The starting design is an antibody Fv that sits against a phospholipid transport system transporter-binding protein from an unclassified Candidatus Kentron, with its heavy chain (HC) covering more ground than its light chain (LC). Every structure and every effect on binding described here is computed, not measured.

Target sequence: MTETVANADLRAAGQGKFSLSGELTFASVPYLWRKGKYPFPDADRVALDLGEVTHSDSAGLALMLEWLRQSRIRSAALEFRNVPKQMLSLARTAGIDSLLRPSEPRINHPPMRKS

Starting design: VH: QVQLVQSGAEVKKPGSSVKVSCKASGGSITDDVIGWVRQAPGQGLEWVGSVAVFFGVANYARKFQGRVTITADKSSNIAYMELTSLRFEDTAVYYCARVGLTVDESKSNIIDYFLDVWGQGTTVTVSS VL: QSALTQPPSASGSPGQSVTISCTGTYNDVSRYSGVSWYQQHAGKVPKLMIFEDSKRPSGVPDRFSGSKSGNTASLTVSGLQAEDEADYYCSSYNFNSYTFVFGGGTKLTVL

In silico complex, binder last:
């Protein structure tokens, strides 16, 4: 059978780094949401690489904003990396592109899982 | 098990608006997608659109774009569909339904979407 | 976008088997889910009978079976009973438009 499903996959890449791939859309976001409403460890810093995201719509943006909101509640720094141009353009229309842009290099030591 | 209970029948004039409610009981729909399907008298099922309840993000069938607004209030466990600029051909029974899904957990792929829980329907009649 | 085509009617005698077809048009830029089937008795709400082409929800008798080959899905009702008289709709989800597409429906008559 030909693959006919929406693909969206979140993978741990070690040392507080995560990679998100596939489509972040109305079709895939409910699945990601049900798997883990905040899927990151209890760590001071988390890096989320979006470079393998092929397409996003407003549902995808809403999920990223929700994860950012939850990180702030946990006093964690969630950093988005390699945000696709398509996704930044969509975010700019909504006035939120600054929340997705890399703001600065990571701090001088790697993120650690700690309270 | 979640049950969906819809608001009562409506009689409307052309050019007016209708807002149908869909209240869940026996469980929360906060994490769900709630869709809307209509059926004109003697006709088949037609997709209207849906809302991802938690995020409040909606998607509409092209035919209804610009006339329909689908929303949800996660605190009250209610989804809504509002259709404006009503025409005679909008006369139909409007159903809400929960969108179920299955996944291939080994591949993290969505396999299927389907409508597993249905509301009882709300008859909307558009007449002069 | 492609429509799902069903025969407008089907019939059978009690105890027989009836197969209802559902044929769709494929589009390379559009992606579709598995096929689901809904039963609707006159004046009642639709009920999910089959999902993922061939799976039955809990409470649906195994005399309802589904299959799919190429662009055609089939619902087979074996051991036909009077209460099987209803309208049957096939449906699939388009992952690109985020919409469900429904067939036109098949009225099953038990003779």
């Amino acid at each position: 059978m030909t693959e006919t499903v929406a693909n969206a996959d979140l993978r741990a890449a070690g040392q507080g780094k995560f990679s998100l791939s596939g489509e972040l859309t109305f079709a895939s976001v409910p699945y990601l949401w049900r798997k883990g409403k905040y899927p990151f460890p209890d760590a001071d810093r988390v890096a989320l690489d979006l470079g393998e995201v092929t397409h996003s719509d407003s549902a995808g943006l809403a999920l990223m904003l929700e994860w950012l909101r939850q990180s702030r509640i946990r006093s964690a720094a969630l950093e988005f990396r390699n945000v696709p141009k398509q996704m930044l353009s969509l975010a700019r229309t909504a006035g939120i592109d600054s929340l997705l842009r890399p703001s600065e290099p990571r701090i001088n030591h790697p993120p650690m899982r700690k309270s | 098990q979640v049950q969906l209970v819809q608001s009562g029948a409506e009689v409307k004039k052309p050019g007016s608006s209708v807002k149908v409610s869909c209240k869940a009981s026996g469980g929360s729909i906060t994490d769900d997608v709630i869709g809307w399907v209509r059926q004109a008298p003697g006709q088949g099922l037609e997709w209207v659109g849906s809302v991802a309840v938690f995020f409040g993000v909606a998607n509409y069938a092209r035919k209804f774009q610009g006339r329909v607004t689908i929303t949800a209030d996660k605190s009250s466990n209610i989804a809504y569909m509002e259709l404006t600029s009503l025409r005679f051909e909008d006369t139909a029974v409007y159903y809400c339904a929960r969108v179920g899904l299955t996944v291939d957990e080994s591949k993290s792929n969505i396999i299927d979407y389907f409508l597993d829980v249905w509301g009882q329907g709300t008859t909307v009649t558009v007449s002069s | 976008q492609s429509a799902l085509t069903q025969p407008p009617s089907a019939s059978g005698s009690p105890g027989q088997s009836v197969t209802i077809s559902c044929t769709g048009t494929y589009n390379d830029v559009s992606r579709y889910s598995g096929v689901s089937w809904y039963q609707q008795h006159a004046g009642k709400v639709p009920k999910l009978m089959i999902f993922e082409d061939s799976k039955r929800p809990s409470g649906v008798p195994d005399r309802f079976s589904g299959s799919k080959s190429g662009n055609t899905a089939s619902l087979t009702v074996s051991g036909l009973q009077a209460e099987d008289e209803a309208d049957y709709y096939c449906s699939s989800y388009n992952f690109n438009s985020y919409t469900f597409v429904f067939g036109g429906g098949t009225k099953l008559t038990v003779l």

Numbering is sequential along each chain, rather than following an antibody scheme. Binder residues carry an HC or LC label, and unlabelled residues belong to the target.

In CDR-H2, HC Ala52, Val57 and Asn59 gather around the target's Phe26, while HC Phe54 and Phe55 lie against the helices bearing Trp33 and Glu66. CDR-H3 covers Tyr31 and reaches toward the target's N-terminal loop. From CDR-L3, LC Phe95 meets that same loop, and LC Tyr98 rests beside Phe26.

The first trial puts HC L101Q into CDR-H3, and the variant ranks far below the starting design. The leucine only grazes Tyr31 and Arg34, yet with glutamine the complex can no longer be modelled reliably. Such light contacts don't explain the drop, though the leucine may help hold its own loop in shape.

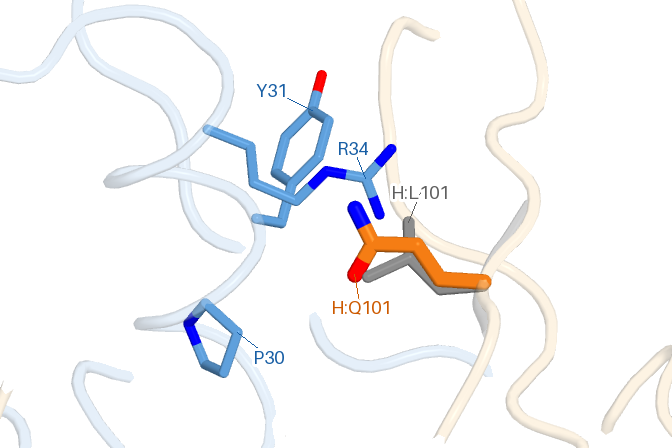
HC L101Q near target Pro30, Tyr31 and Arg34, with the old side chain gray, the new one orange and target residues blue. Dashes in these pictures mark polar contacts in a single prediction; the text counts only contacts that most of the models share.

Next comes LC Y98R, which is predicted to diminish binding sharply. The tyrosine lies along Thr25, Phe26 and Ala27 and hydrogen bonds to Asp57. Arginine could in principle pair with that aspartate, but no convincing binding mode emerges, suggesting that a flexible, charged chain cannot replace the ring's fit.

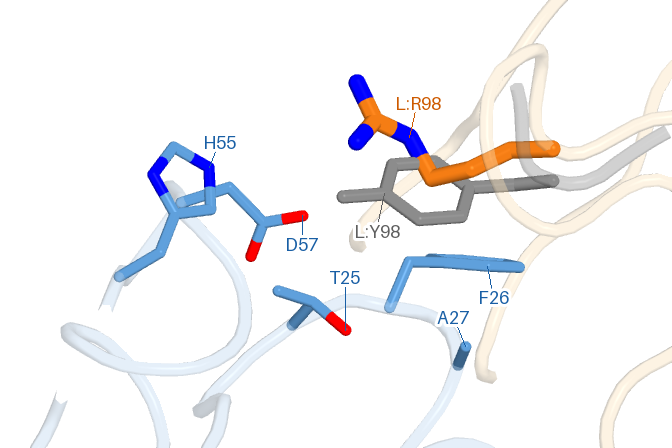
LC Y98R beside target Thr25, Phe26, Ala27 and Asp57.

With HC F54T in CDR-H2, predicted affinity is much lower. Phenylalanine presses against Trp33 and Glu66, whereas the threonine variant has no dependable placement on the target. A short, polar side chain probably cannot span the space between those helices.

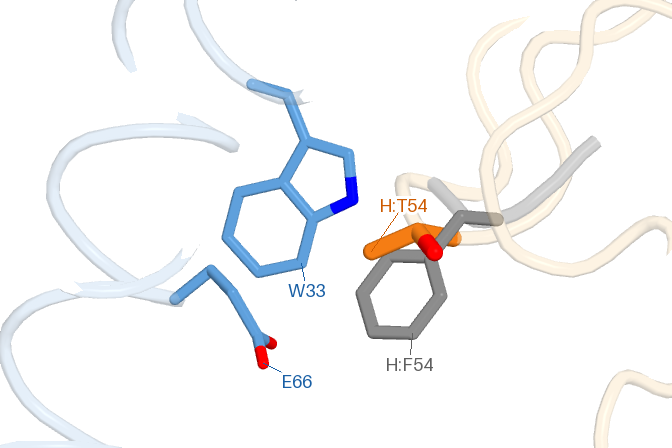
HC F54T with target Trp33 and Glu66.

LC Y98W returns to CDR-L3 and heavily underperforms the starting design in silico. Tryptophan is aromatic too, but it is bulkier and lacks the hydroxyl that tyrosine offers Asp57, and the docking becomes uncertain. Together with the arginine result, this suggests that the site favors tyrosine's particular shape and polar tip.

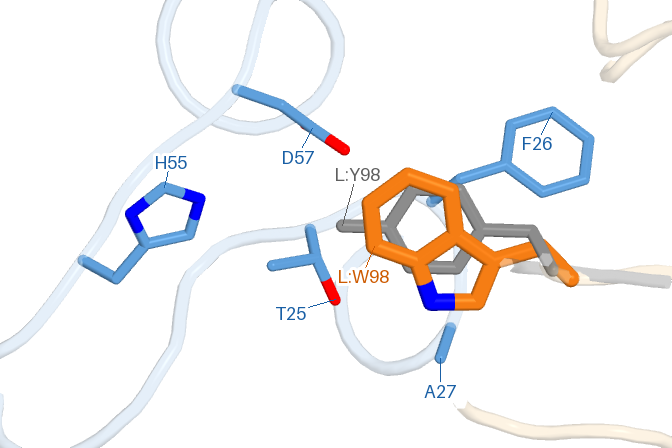
LC Y98W alongside target Thr25, Phe26, Ala27 and Asp57.

The CDR-H2 mutation HC S50L is expected to give a far weaker binder. Serine sits at the very edge of Phe26, and leucine yields no trustworthy complex. There may be too little room for a branched side chain here. The starting design remains the best design so far.

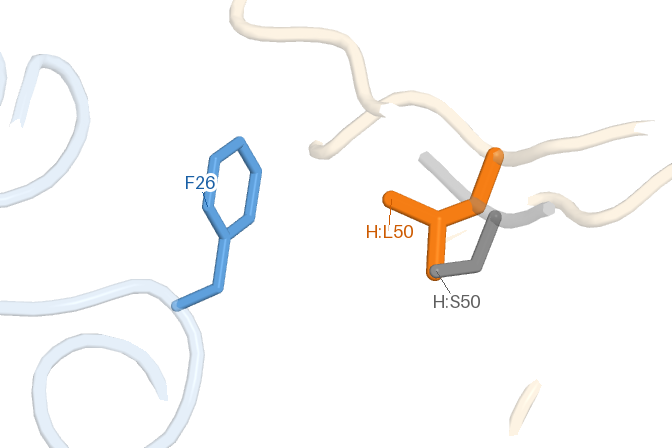
HC S50L next to target Phe26.

In CDR-H3, HC N109R ranks higher and is carried forward. Asparagine rests against Val5, while arginine only brushes Thr4, Asn7 and Tyr31, so the contacts don't account for the gain. One possibility is that a long, positive side chain suits an N-terminal stretch containing the acidic Glu3.

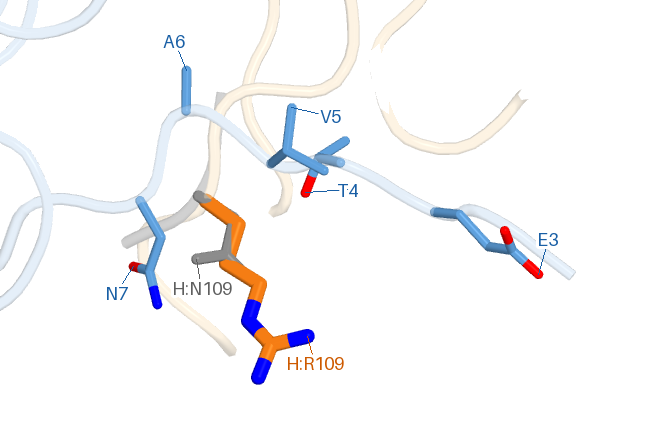
HC N109R along the target stretch from Glu3 to Asn7.

Added to that design, HC D31E in CDR-H1 lowers predicted affinity considerably. Aspartate touches and hydrogen bonds to Trp33 while forming a salt bridge with Lys37. Glutamate merely leans on Lys37, and elsewhere LC Phe95 loses Val5. Since the charge is unchanged, the extra methylene likely pushes the carboxylate out of position.

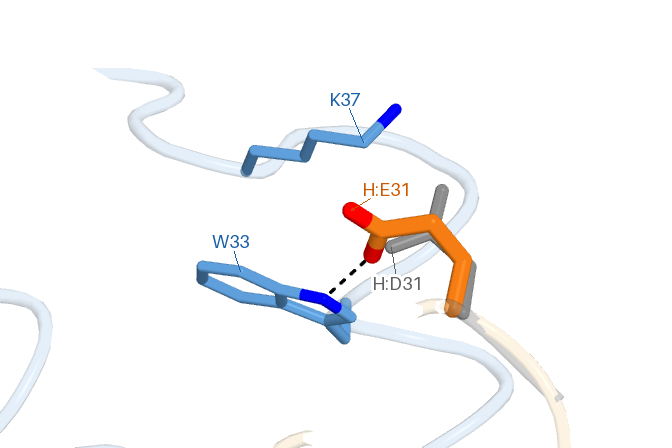
HC D31E with target Trp33 and Lys37.

One position along, HC D32N ranks far below the best design so far. This aspartate forms a salt bridge with Arg34, and the asparagine variant cannot be placed with confidence. The side chains are nearly the same size, which points to the missing negative charge.

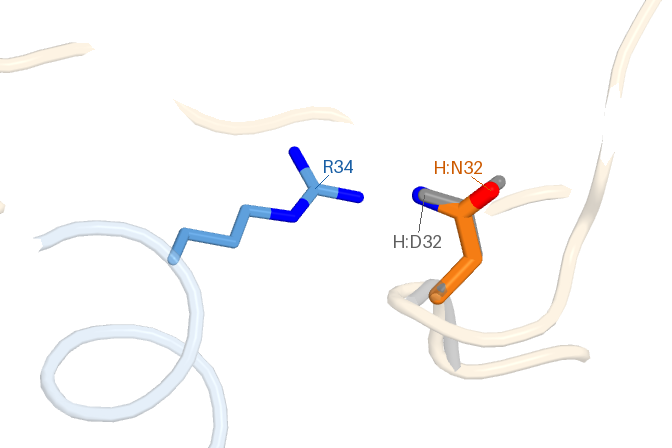
HC D32N near target Arg34.

The paired mutations HC F54L/LC F95L are predicted to diminish binding greatly. The HC ring had covered Trp33 and Glu66, and the LC ring Val5 and Ala6. With leucines, the arrangement of the complex is unresolved. Losing flat aromatic surface is a plausible cause, but this trial cannot divide the blame between the sites.

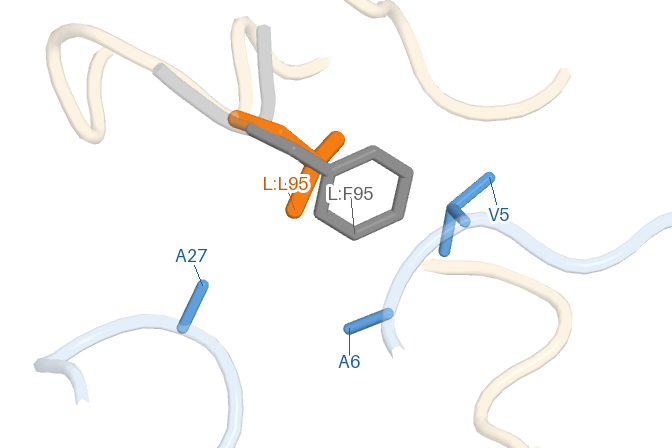
LC F95L beside target Val5, Ala6 and Ala27.

HC N59D, in CDR-H2, underperforms in silico. Both asparagine and aspartate lie against Phe26, so no lost contact explains the result. A charge beside that nonpolar ring may be costly because a carboxylate gives up its surrounding water less readily than an amide.

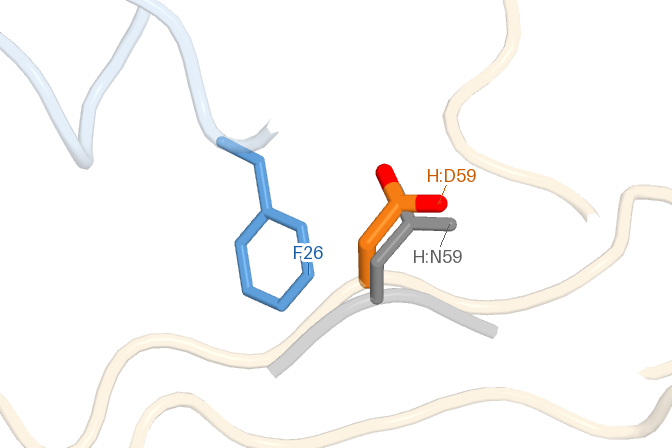
HC N59D alongside target Phe26.

HC F54Y adds a hydroxyl to the ring, and the variant is expected to be a weaker binder. Tyrosine keeps the contacts with Trp33 and Glu66 and adds hydrogen bonds to Glu66 and Arg69, but LC Phe95 slips off Ala6. The new bonds may not repay the cost of burying polar groups or shifting the fit elsewhere.

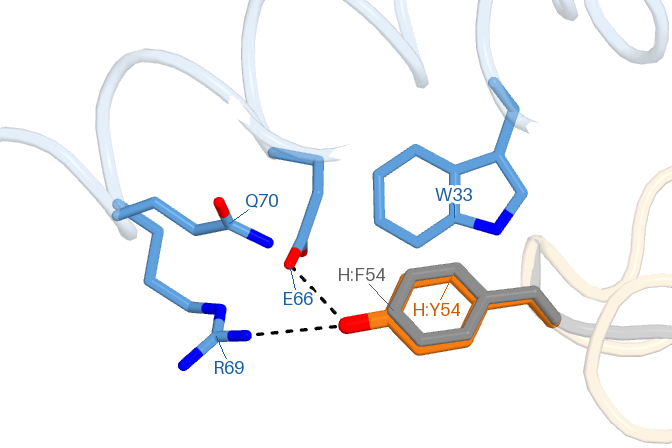
HC F54Y among target Trp33, Glu66, Arg69 and Gln70.

Changing CDR-H3 and CDR-L1 together, HC I110V/LC Y32I outperforms the best design so far in silico, and both mutations are kept. Valine holds Tyr31 as its predecessor did and adds a backbone-to-backbone hydrogen bond with Ala6. LC Tyr32 had only skimmed Glu3, and its replacement makes no lasting target contact. Meanwhile, HC Ser108 gains a backbone bond with Ala8 and contact with Tyr31, although HC Val33 loses Pro30. CDR-H3 seems to settle more closely along the target's N-terminal segment, but neither mutation can be credited alone.

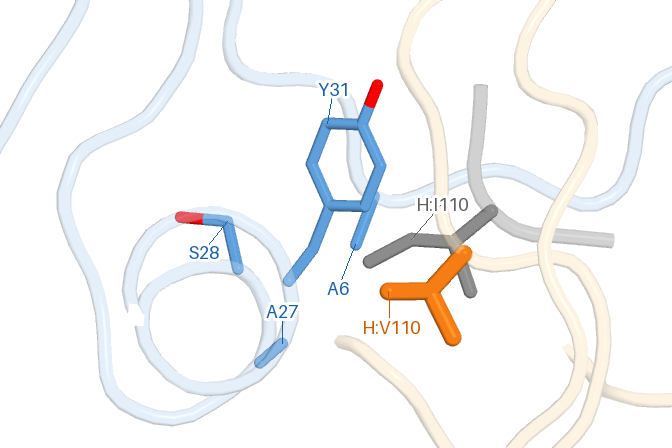
HC I110V with target Ala6, Ala27, Ser28 and Tyr31.

Predicted affinity is about the same after HC E105I in CDR-H3, so the glutamate stays. It hydrogen bonds to Tyr31, whereas isoleucine finds no steady partner. HC Ser108 also loses its backbone bond to Ala8 and its packing against Asp9, and HC Val33 trades Phe26 for Pro30. These interactions appear either modest in value or easily offset.

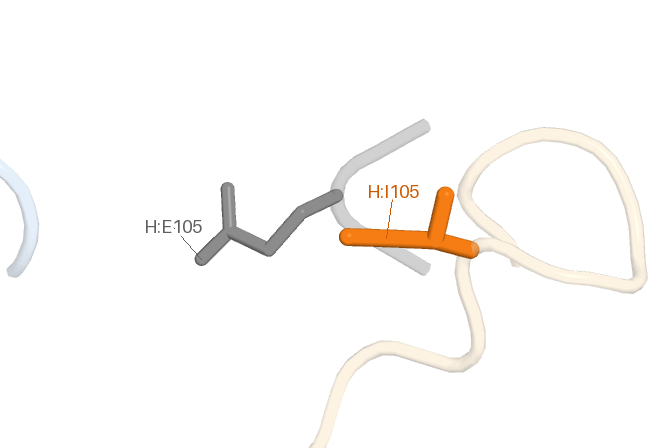
The old and new side chains of HC E105I.

Back in CDR-H2, HC V57E ranks much lower. Valine nestles against Phe26, Ser58 and Ala59, and with glutamate no credible complex is found. The likely problem is a longer, charged group entering a snug, largely nonpolar spot.

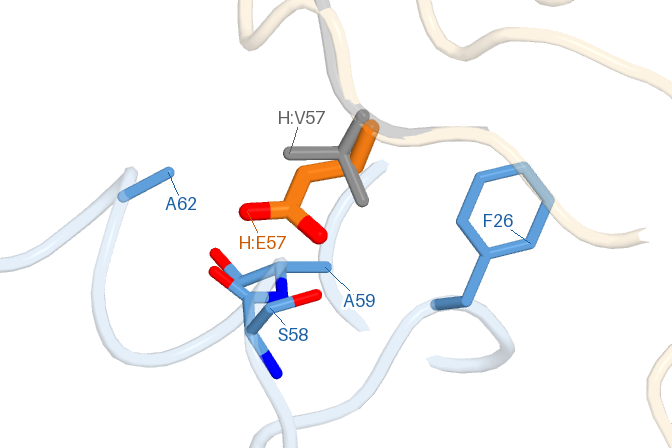
HC V57E near target Phe26, Ser58, Ala59 and Ala62.

In the same loop, HC A52M is predicted to boost binding, making a new best design so far. Alanine reaches only Phe26, while methionine also touches Val29, Pro30 and Ala59. HC Phe55 gives up Val29, and HC Glu105 gains a salt bridge with Lys35. The flexible, unbranched methionine appears to fill a hydrophobic hollow that alanine left partly empty.

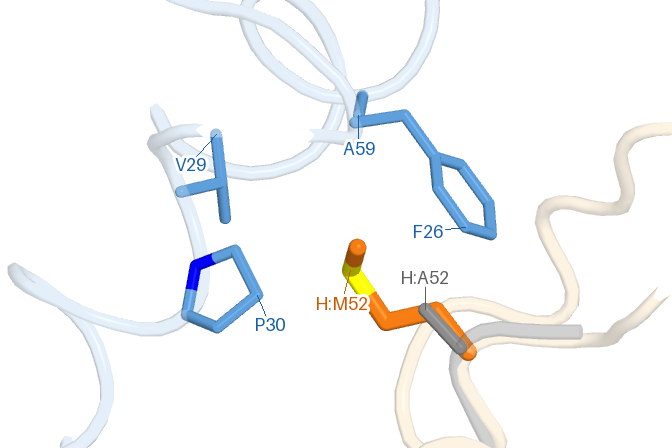
HC A52M among target Phe26, Val29, Pro30 and Ala59.

HC M52V/V57A shortens both side chains and underperforms in silico. HC Val52 reaches only Phe26, giving up Val29, Pro30 and Ala59, and HC Ala57 keeps Ala59 but loses Phe26. Other contacts reshuffle: HC Phe55 regains Val29 and HC Asp32 pairs with Arg34, while the bridge from HC Glu105 to Lys35 breaks. Poorer filling of the hollow is a reasonable reading, though the mutations' effects cannot be separated.

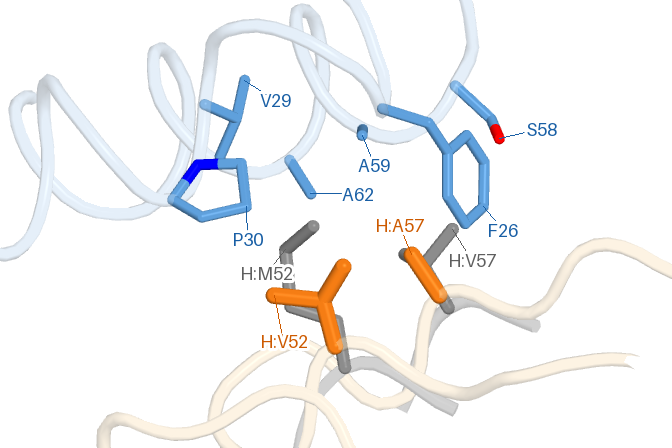
HC M52V/V57A with target Phe26, Val29, Pro30 and Ala59.

LC S30T, in CDR-L1, ranks about level with the best design so far and is not kept. Serine lightly touches Thr2, Thr4 and Val5, and threonine forms a backbone hydrogen bond with Val5. That gain may be cancelled as LC Phe95 loses Val5 and HC Leu101 loses Arg34.

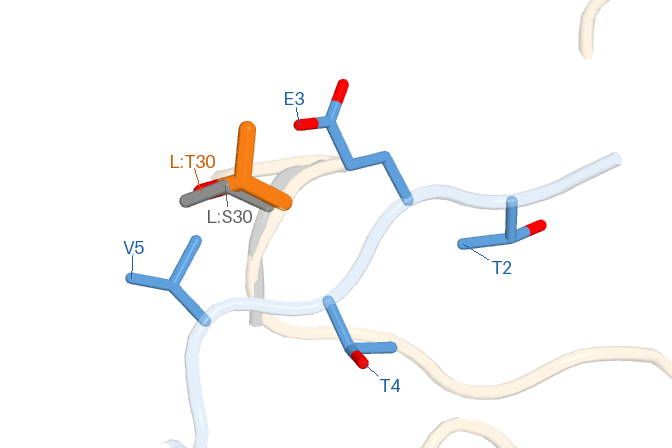
LC S30T along the target stretch from Thr2 to Val5.

The best design overall carries HC A52M/N109R/I110V and LC Y32I. It ranks far higher than the starting design, and its interface is predicted with confidence.

Final design: VH: QVQLVQSGAEVKKPGSSVKVSCKASGGSITDDVIGWVRQAPGQGLEWVGSVMVFFGVANYARKFQGRVTITADKSSNIAYMELTSLRFEDTAVYYCARVGLTVDESKSRVIDYFLDVWGQGTTVTVSS VL: QSALTQPPSASGSPGQSVTISCTGTYNDVSRISGVSWYQQHAGKVPKLMIFEDSKRPSGVPDRFSGSKSGNTASLTVSGLQAEDEADYYCSSYNFNSYTFVFGGGTKLTVL

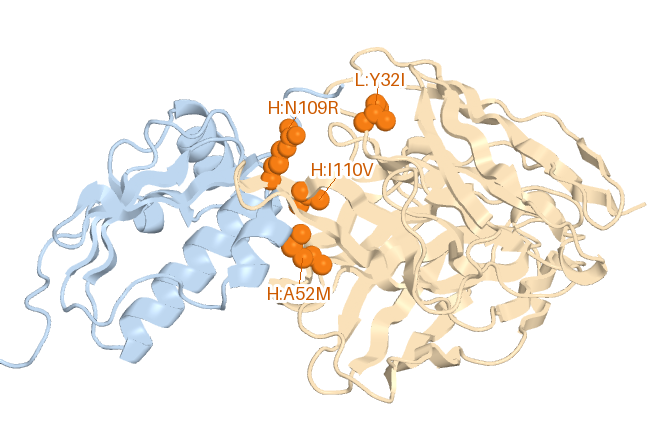
The whole final complex, with the target pale blue, the binder pale orange and side chains that differ from the start as orange spheres.

For this target, the predictions favor a well-filled hydrophobic center around Phe26, Val29, Pro30 and Ala59, with a long, flexible methionine at HC 52, a compact valine at HC 57 and a small residue at HC 50. Specific aromatics flank that center: phenylalanine at HC 54 against Trp33, and tyrosine at LC 98 reaching Asp57. Aspartates suit HC 31 and 32, near Trp33 and Arg34.

In CDR-H3, they favor leucine at HC 101 and arginine at HC 109, which in the final model hydrogen bonds to the backbone of Glu3. Valine at HC 110 is favored together with isoleucine at LC 32. The changes to avoid are negative charge beside Phe26, added bulk at HC 50, replacement of the flanking aromatics, and lengthening HC Asp31 or neutralizing HC Asp32. An extra hydrogen bond alone is no assurance of higher predicted affinity.